# Editing a nanobody against a DUF1491 protein

The target was a DUF1491 domain-containing protein from Hyphomicrobiales.

Target sequence: MRLTSEFWVSALVRRINGSGAFAALSNKGAVEAGAIFIKFRNADGSYDLFGPAPQMVYDQTKPDERLFTALKAGVAEMEINDDLEKQKRWDRDLWIVEIEDYRGDRSELFPVAKEI

Starting nanobody, numbered sequentially along the chain: QVQLQESGGGLVQAGGSLRLSCAASGFTFIILYEGWYRQAPGKEREFVAAINMNGGINYADSVKGRFTISRDNAKNTVYLQMNSLKPEDTAVYYCAALAFRDLILDEYWGQGTQVTVSS

Structure prediction before any mutation:
Amino acid sequence: MRLTSEFWVSALVRRINGSGAFAALSNKGAVEAGAIFIKFRNADGSYDLFGPAPQMVYDQTKPDERLFTALKAGVAEMEINDDLEKQKRWDRDLWIVEIEDYRGDRSELFPVAKEI
Amino acid sequence: QVQLQESGGGLVQAGGSLRLSCAASGFTFIILYEGWYRQAPGKEREFVAAINMNGGINYADSVKGRFTISRDNAKNTVYLQMNSLKPEDTAVYYCAALAFRDLILDEYWGQGTQVTVSS
């Protein structure tokens, strides 16, 4: 059974905040299945943007997994914000999680599809 | 070359139905959304419906319950089934995609197909 988007995001935010880093929602989406986007602030002040991975890359033996793909890496926050505003015009139900000051292995936070 | 090609527009009586199709080709990069916008004369282009890359669907409030978007991945084709059409649905309908190309997020547009709903 797949976790709702609300539960998944809430669990992530609690875990990151409990580790001493910072996570917050900058946009609350549809409770059940709203698409989840992640803004991740790197140590150098640049940002990465992650969104849901394309359906074709999902492992069919793990249908409940929320798999992400890197959409942008190492860019200014304004560029990420502009991208997300474009996406909101297409999908009012998306979630945005902002993560800052996380010093652990990012792969332990959320699974990411093959990197380029 | 990236291409979006609409078909299925036309003239229909109020209460009638139409099915629009959009064939996509040349997309070798990440597509976040595929869907439909429309533009009536003298108005801004407005969102109608979209499917995201996970199969999630969004509709504008004005069409919810009357329009159905679907996708045939084998044909790289997105459909818009429009039922219970109203004169207010009269517009040029554009197939559109929001996609990353070389790390730039851009909108890609078809040429548009006219839908006219007579009362």

All structures and outcomes here were computed, and none was confirmed by experiment.

## CDR2 and the target segment from Pro52 to Tyr58

The first candidate changed binder Met53 to Leu. The methionine lay against target Pro52, Ala53 and Pro54 and shared a backbone hydrogen bond with Gln55. Predicted binding was essentially unchanged, so the starting sequence remained the working design. Leucine kept the packing, which may have sufficed, although the Gln55 bond disappeared, as did one between binder Asn58 and target Asp91.

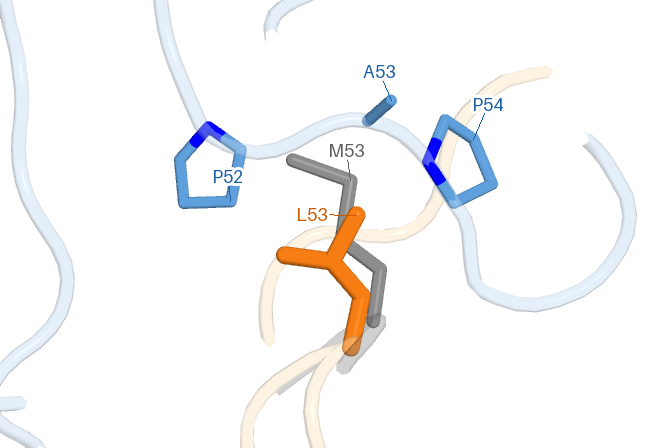
Binder Met53 to Leu, with the old side chain gray, the new one orange, and target Pro52, Ala53 and Pro54 blue. In every panel, a dashed line is a polar contact in that particular model; the discussion ignores those that don't recur across predictions.

Next came binder Asn54 to Gln. The asparagine touched target Pro52 and hydrogen-bonded to Tyr58. The calculation favored this edit, and it entered the working design. Glutamine kept both contacts, leaned on target Tyr58 and bonded to the Ala53 backbone, probably because its extra methylene extended the amide's reach. Binder Leu98 also gained contact with target Lys86.

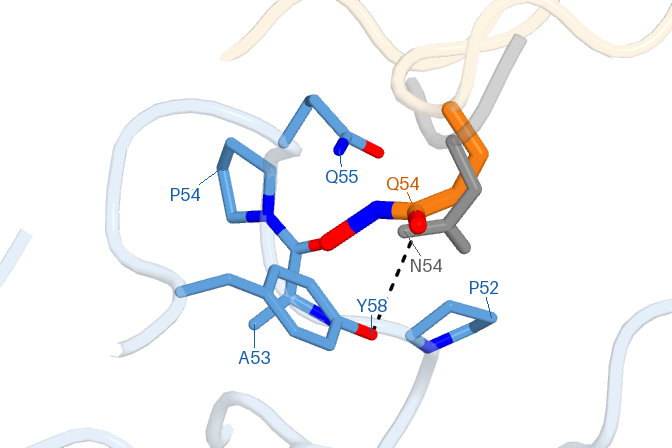
Binder Asn54 to Gln, beside target Pro52, Ala53 and Tyr58.

## CDR3 at the target's strand and helix

Binder Phe100, which rested on target Leu71 and Lys72, was changed to Leu. The edit was predicted to strengthen binding and was kept. Leucine touched only Leu71. A smaller aliphatic group may suit this strand, but the contacts alone did not explain the gain.

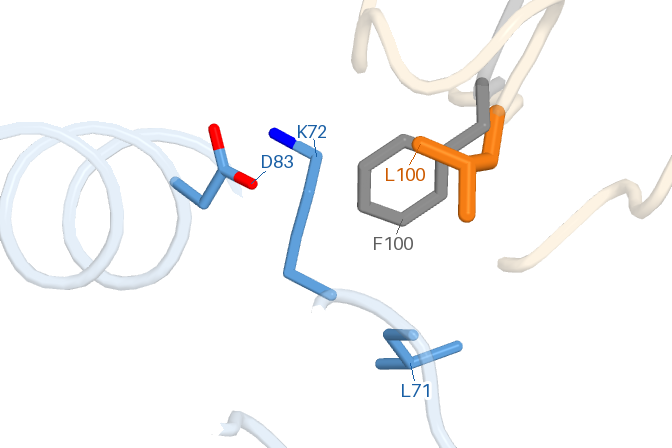
Binder Phe100 to Leu, with target Leu71, Lys72 and Asp83.

Binder Glu107 to Leu replaced a residue that formed a salt bridge with target Arg89 and a hydrogen bond with Trp90. The candidate was strongly disfavored by the calculation and was dropped. No reliable bound arrangement emerged, plausibly because a hydrocarbon side chain can make neither interaction.

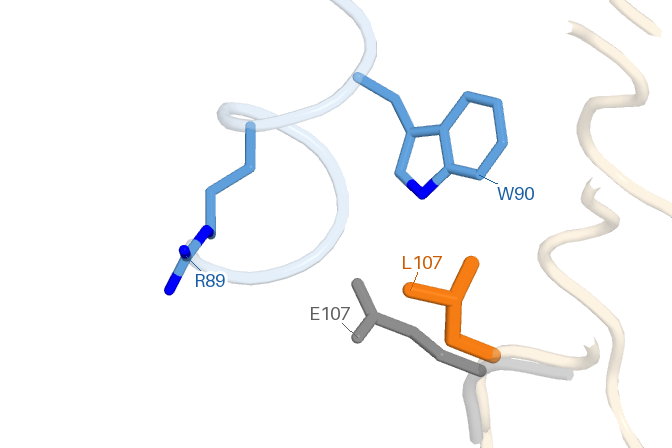
Binder Edit Glu107 to Leu, near target Arg89 and Trp90.

Binder Glu107 to His put a different residue beside the same target pair, Arg89 and Trp90. It was predicted to weaken binding greatly, and glutamate stayed. The nanobody could not be placed with confidence. Histidine can form hydrogen bonds but lacks a negative charge, so the two replacements together suggested that the carboxylate mattered.

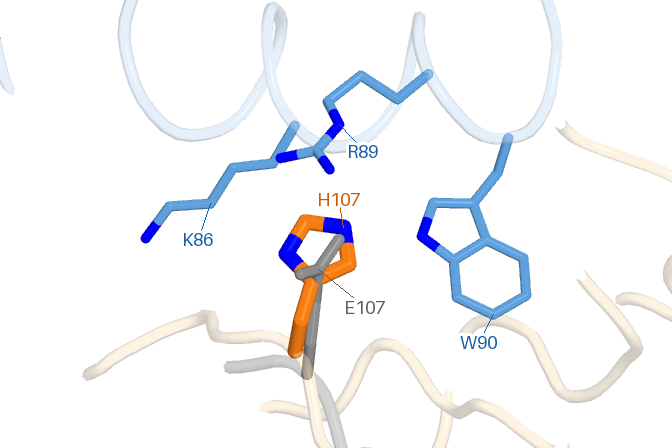
Binder Glu107 to His, with target Lys86, Arg89 and Trp90.

## CDR1 and CDR2 around the helix and loops

Binder Tyr33 to Arg altered a residue that hydrogen-bonded to target Gln87 and nestled against Gln87, Trp90 and Asp91. The calculation heavily disfavored it, and tyrosine was retained. The modelled complex was too uncertain to read contacts from. A flexible, charged chain probably could not reproduce the fit of the flat ring.

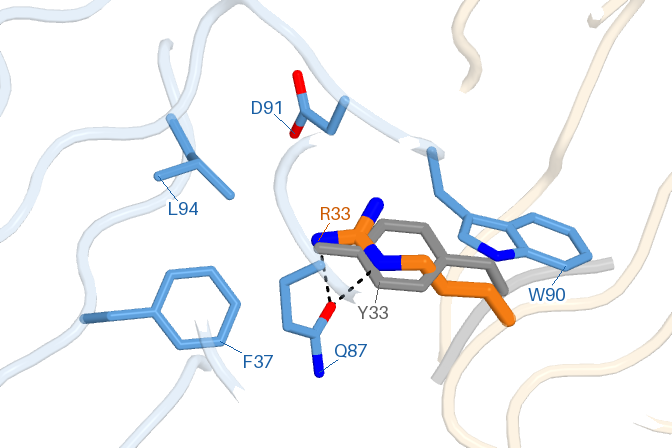
Binder Tyr33 to Arg, among target Gln87, Trp90 and Asp91.

The next candidate combined binder Met53 to Leu with Gln54 to Asn. In the working design, Met53 touched target Pro54 and bonded to the Gln55 backbone, while Gln54 engaged target Pro52, Ala53 and Tyr58. The pair was predicted to weaken binding and was set aside. Leu53 kept methionine's contacts and added Ala53, but Asn54 reached only Pro52. Given the earlier single edits, the shorter amide was the likelier cause.

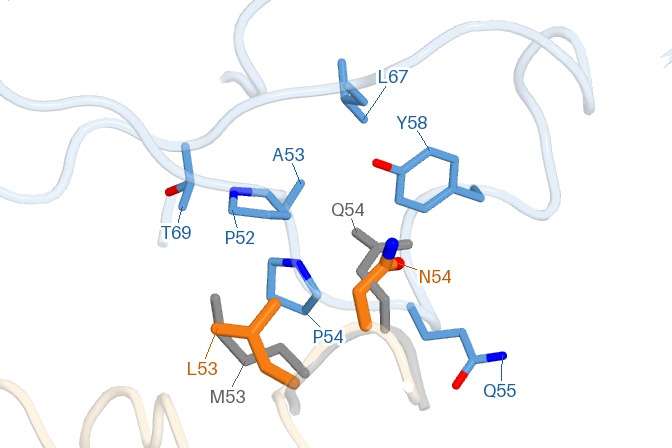
Binder Met53 to Leu and Gln54 to Asn, with target Pro52, Ala53, Pro54, Gln55 and Tyr58.

Binder Ile30, which had no consistent contact with the target, was changed to Leu. This was favored by the calculation and carried forward. Leucine only grazed target Pro54 and Leu71, too lightly to explain the improvement.

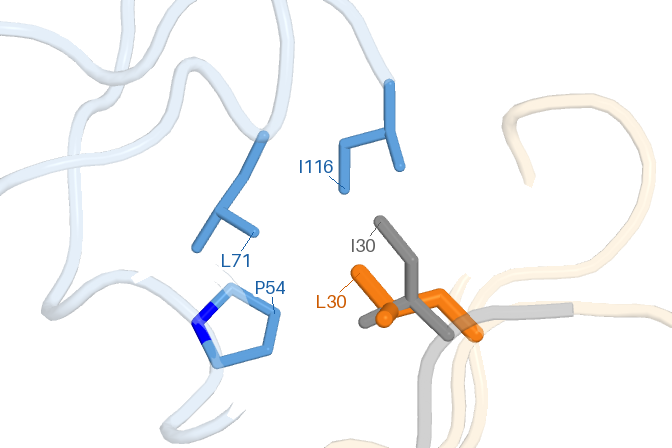
Binder Ile30 to Leu, near target Pro54, Leu71 and Ile116.

Binder Asn58 to Ile came together with Leu103 to Gly in CDR3. Asn58 touched and hydrogen-bonded to target Asp91, and the Leu103 backbone bonded to target Lys72. The candidate was predicted to strengthen binding and became the working design. Ile58 lay against Asp91 without the hydrogen bond, and Gly103 kept its backbone bond, which needs no side chain. Binder Gln54 meanwhile exchanged its contacts with target Tyr58 for a bond to the Pro52 backbone, suggesting that Tyr58 was dispensable. Neither edit was tried alone, so neither could take the credit.

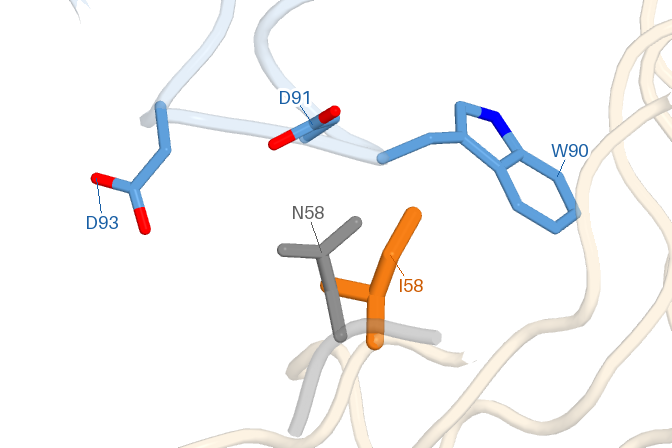
Binder Asn58 to Ile, with target Trp90, Asp91 and Asp93.

## Around target Gln87 and Trp90

Another candidate paired binder Leu32 to Thr with Ala50 to Val. Leu32 rested on target Gln87, and Ala50 on Trp90. The calculation strongly disfavored the pair, and both were discarded. Thr32 hydrogen-bonded to Gln87, while Val50 hardly reached Trp90. Binder Tyr33 switched its hydrogen bond from Gln87 to Asp91, and framework Tyr37 lost its bonds to Trp90 and the Arg89 backbone, although Gln54 regained target Tyr58. Either edit could have disturbed the seating on the helix.

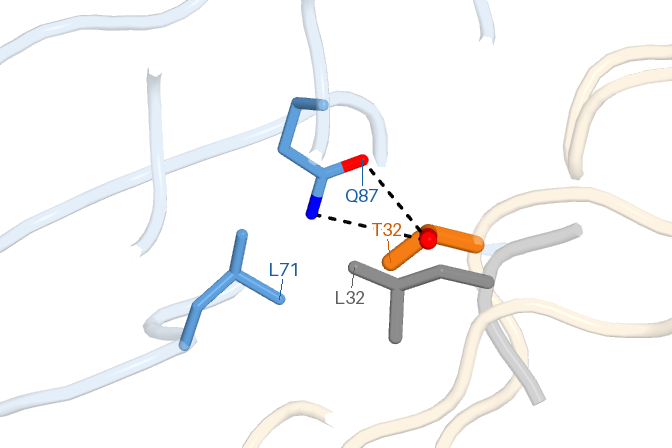
Binder Leu32 to Thr, beside target Leu71 and Gln87.

Binder Ala97 to Val enlarged a residue that only brushed target Trp90. The calculation showed no clear preference, so alanine stayed. Valine's contact was just as marginal, suggesting that this side chain contributed little to the interface.

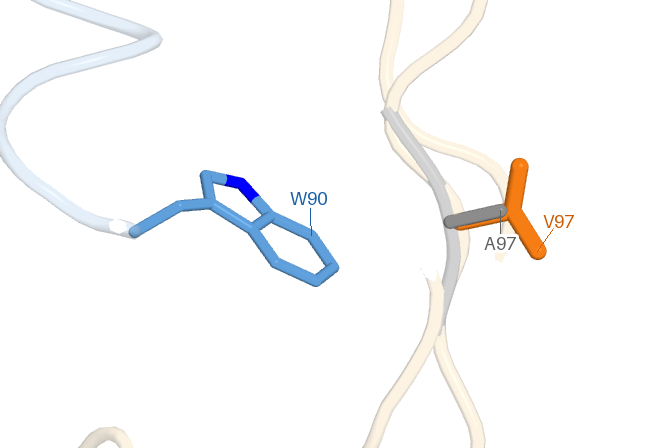
Binder Ala97 to Val, with target Trp90.

Binder Leu32, lying against target Gln87, was then changed to Pro. The edit was predicted to weaken binding sharply and was not kept. Proline scarcely met Gln87, and binder Tyr37 lost its hydrogen bond to Trp90. Proline may have distorted the loop, but like threonine it also lacked leucine's long nonpolar reach.

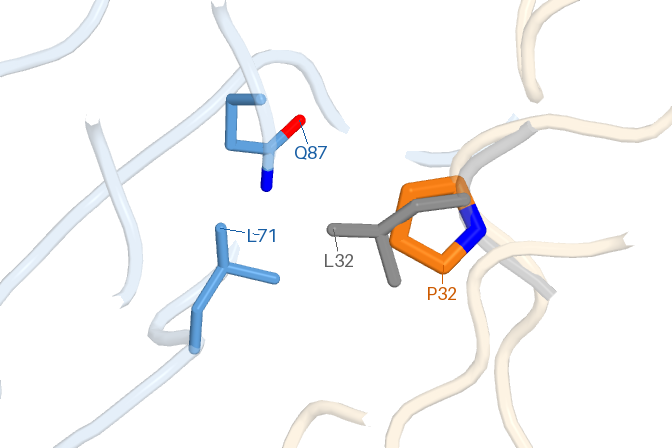
Binder Leu32 to Pro, near target Leu71 and Gln87.

Binder Tyr33 to Trp exchanged the ring that sat among target Gln87, Trp90 and Asp91. It was strongly disfavored by the calculation, leaving the working design unchanged. Tryptophan still hydrogen-bonded to Gln87 and touched Trp90 and Asp91, but neither it nor binder Leu32 packed against Gln87. Binder Tyr37 also lost its bonds to Arg89 and Trp90. The bulkier ring probably displaced its neighbors.

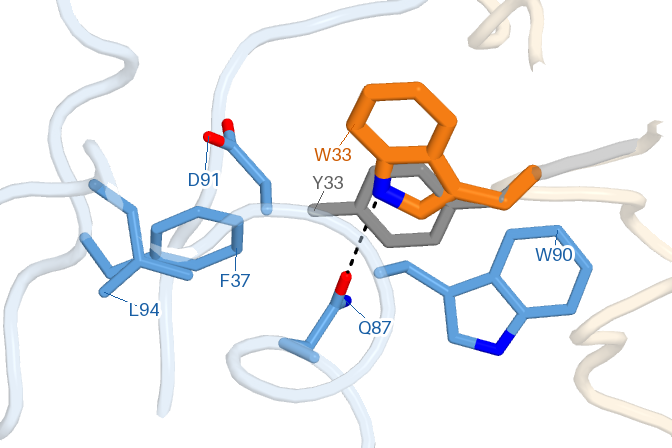
Binder Tyr33 to Trp, among target Phe37, Gln87, Trp90 and Asp91.

## Along the target from Asp83 to Asp91

Binder Leu105 to Met changed a CDR3 residue that touched target Asp83 and bonded through its backbone to Lys86. Predicted binding stayed about level, and leucine was retained. Methionine preserved both contacts and added Gln87, while binder Leu30 met target Ile116. Either nonpolar chain apparently filled the space adequately.

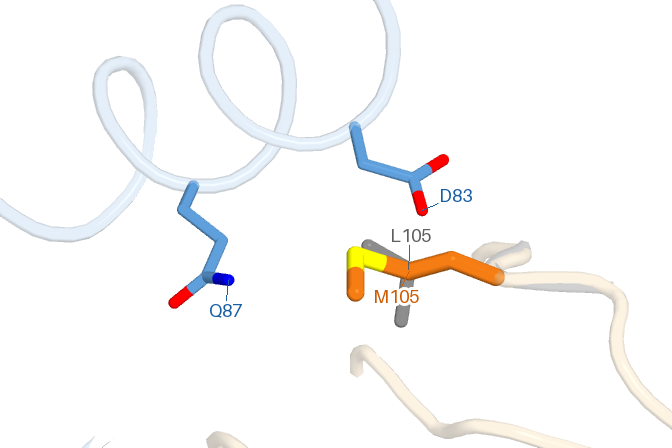
Binder Leu105 to Met, with target Asp83 and Gln87.

Binder Leu105 to Lys placed a positive charge at that same contact with target Asp83 and Lys86. It was predicted to weaken binding severely and was dropped. No dependable complex was obtained. Although Asp83 offered an opposite charge, the cost of burying lysine or repulsion from Lys86 may have dominated.

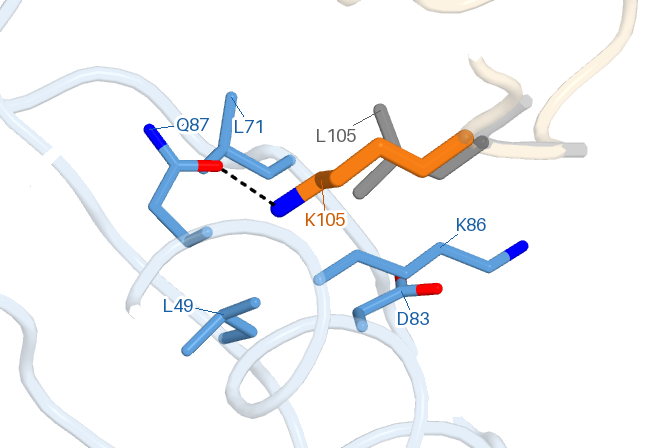
Binder Leu105 to Lys, near target Leu71, Asp83, Lys86 and Gln87.

Binder Tyr33, with its contacts to target Gln87, Trp90 and Asp91, was changed to Lys. The calculation disfavored this by a wide margin, and tyrosine stayed. Lysine kept the Gln87 hydrogen bond and the Trp90 contact but no longer packed against Gln87 or Asp91. Binder Leu32 also left Gln87, and Gln54 shifted from the target's Pro52 backbone to Tyr58. As with tryptophan, keeping the hydrogen bond was not enough, which pointed to the importance of tyrosine's shape.

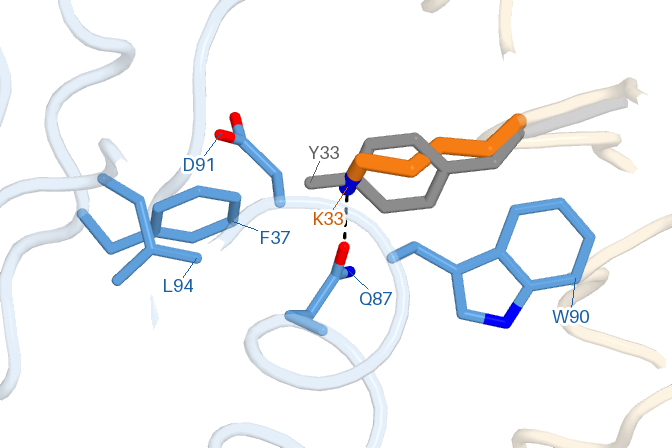
Binder Tyr33 to Lys, among target Gln87, Trp90, Asp91 and Leu94.

## The whole interface

The best design carried Ile30 to Leu, Asn54 to Gln, Asn58 to Ile, Phe100 to Leu and Leu103 to Gly. The calculation strongly favored it over the start, and its interface was predicted with confidence.

Final sequence: QVQLQESGGGLVQAGGSLRLSCAASGFTFLILYEGWYRQAPGKEREFVAAINMQGGIIYADSVKGRFTISRDNAKNTVYLQMNSLKPEDTAVYYCAALALRDGILDEYWGQGTQVTVSS

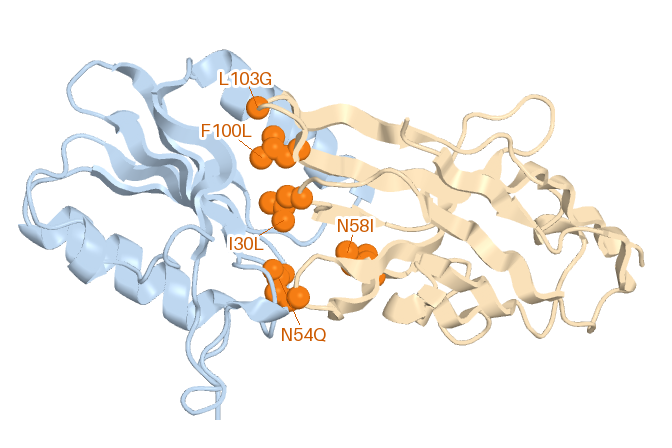
The final complex, with the target pale blue, the binder pale orange and side chains that differ from the start as orange spheres.

The predictions favor a binder seated closely on the target helix bearing Gln87, Arg89 and Trp90. That means tyrosine at binder position 33, leucine at 32 to cover Gln87, glutamate at 107 to pair with Arg89, and a nonpolar leucine or methionine at 105. Binder Tyr37, Phe47, Ala50, Ala96 and Leu98 surrounded Trp90, though none was edited on its own.

Away from the helix, the predictions favor glutamine at binder position 54, long enough to reach the target backbone, and leucine at 30 and 100. Position 53 accepts methionine or leucine, while Ile58 and Gly103 are supported only as a pair. They argue against removing the charge at 107, putting lysine at 105, placing a larger ring or a basic chain at 33, or giving up the packing at 32.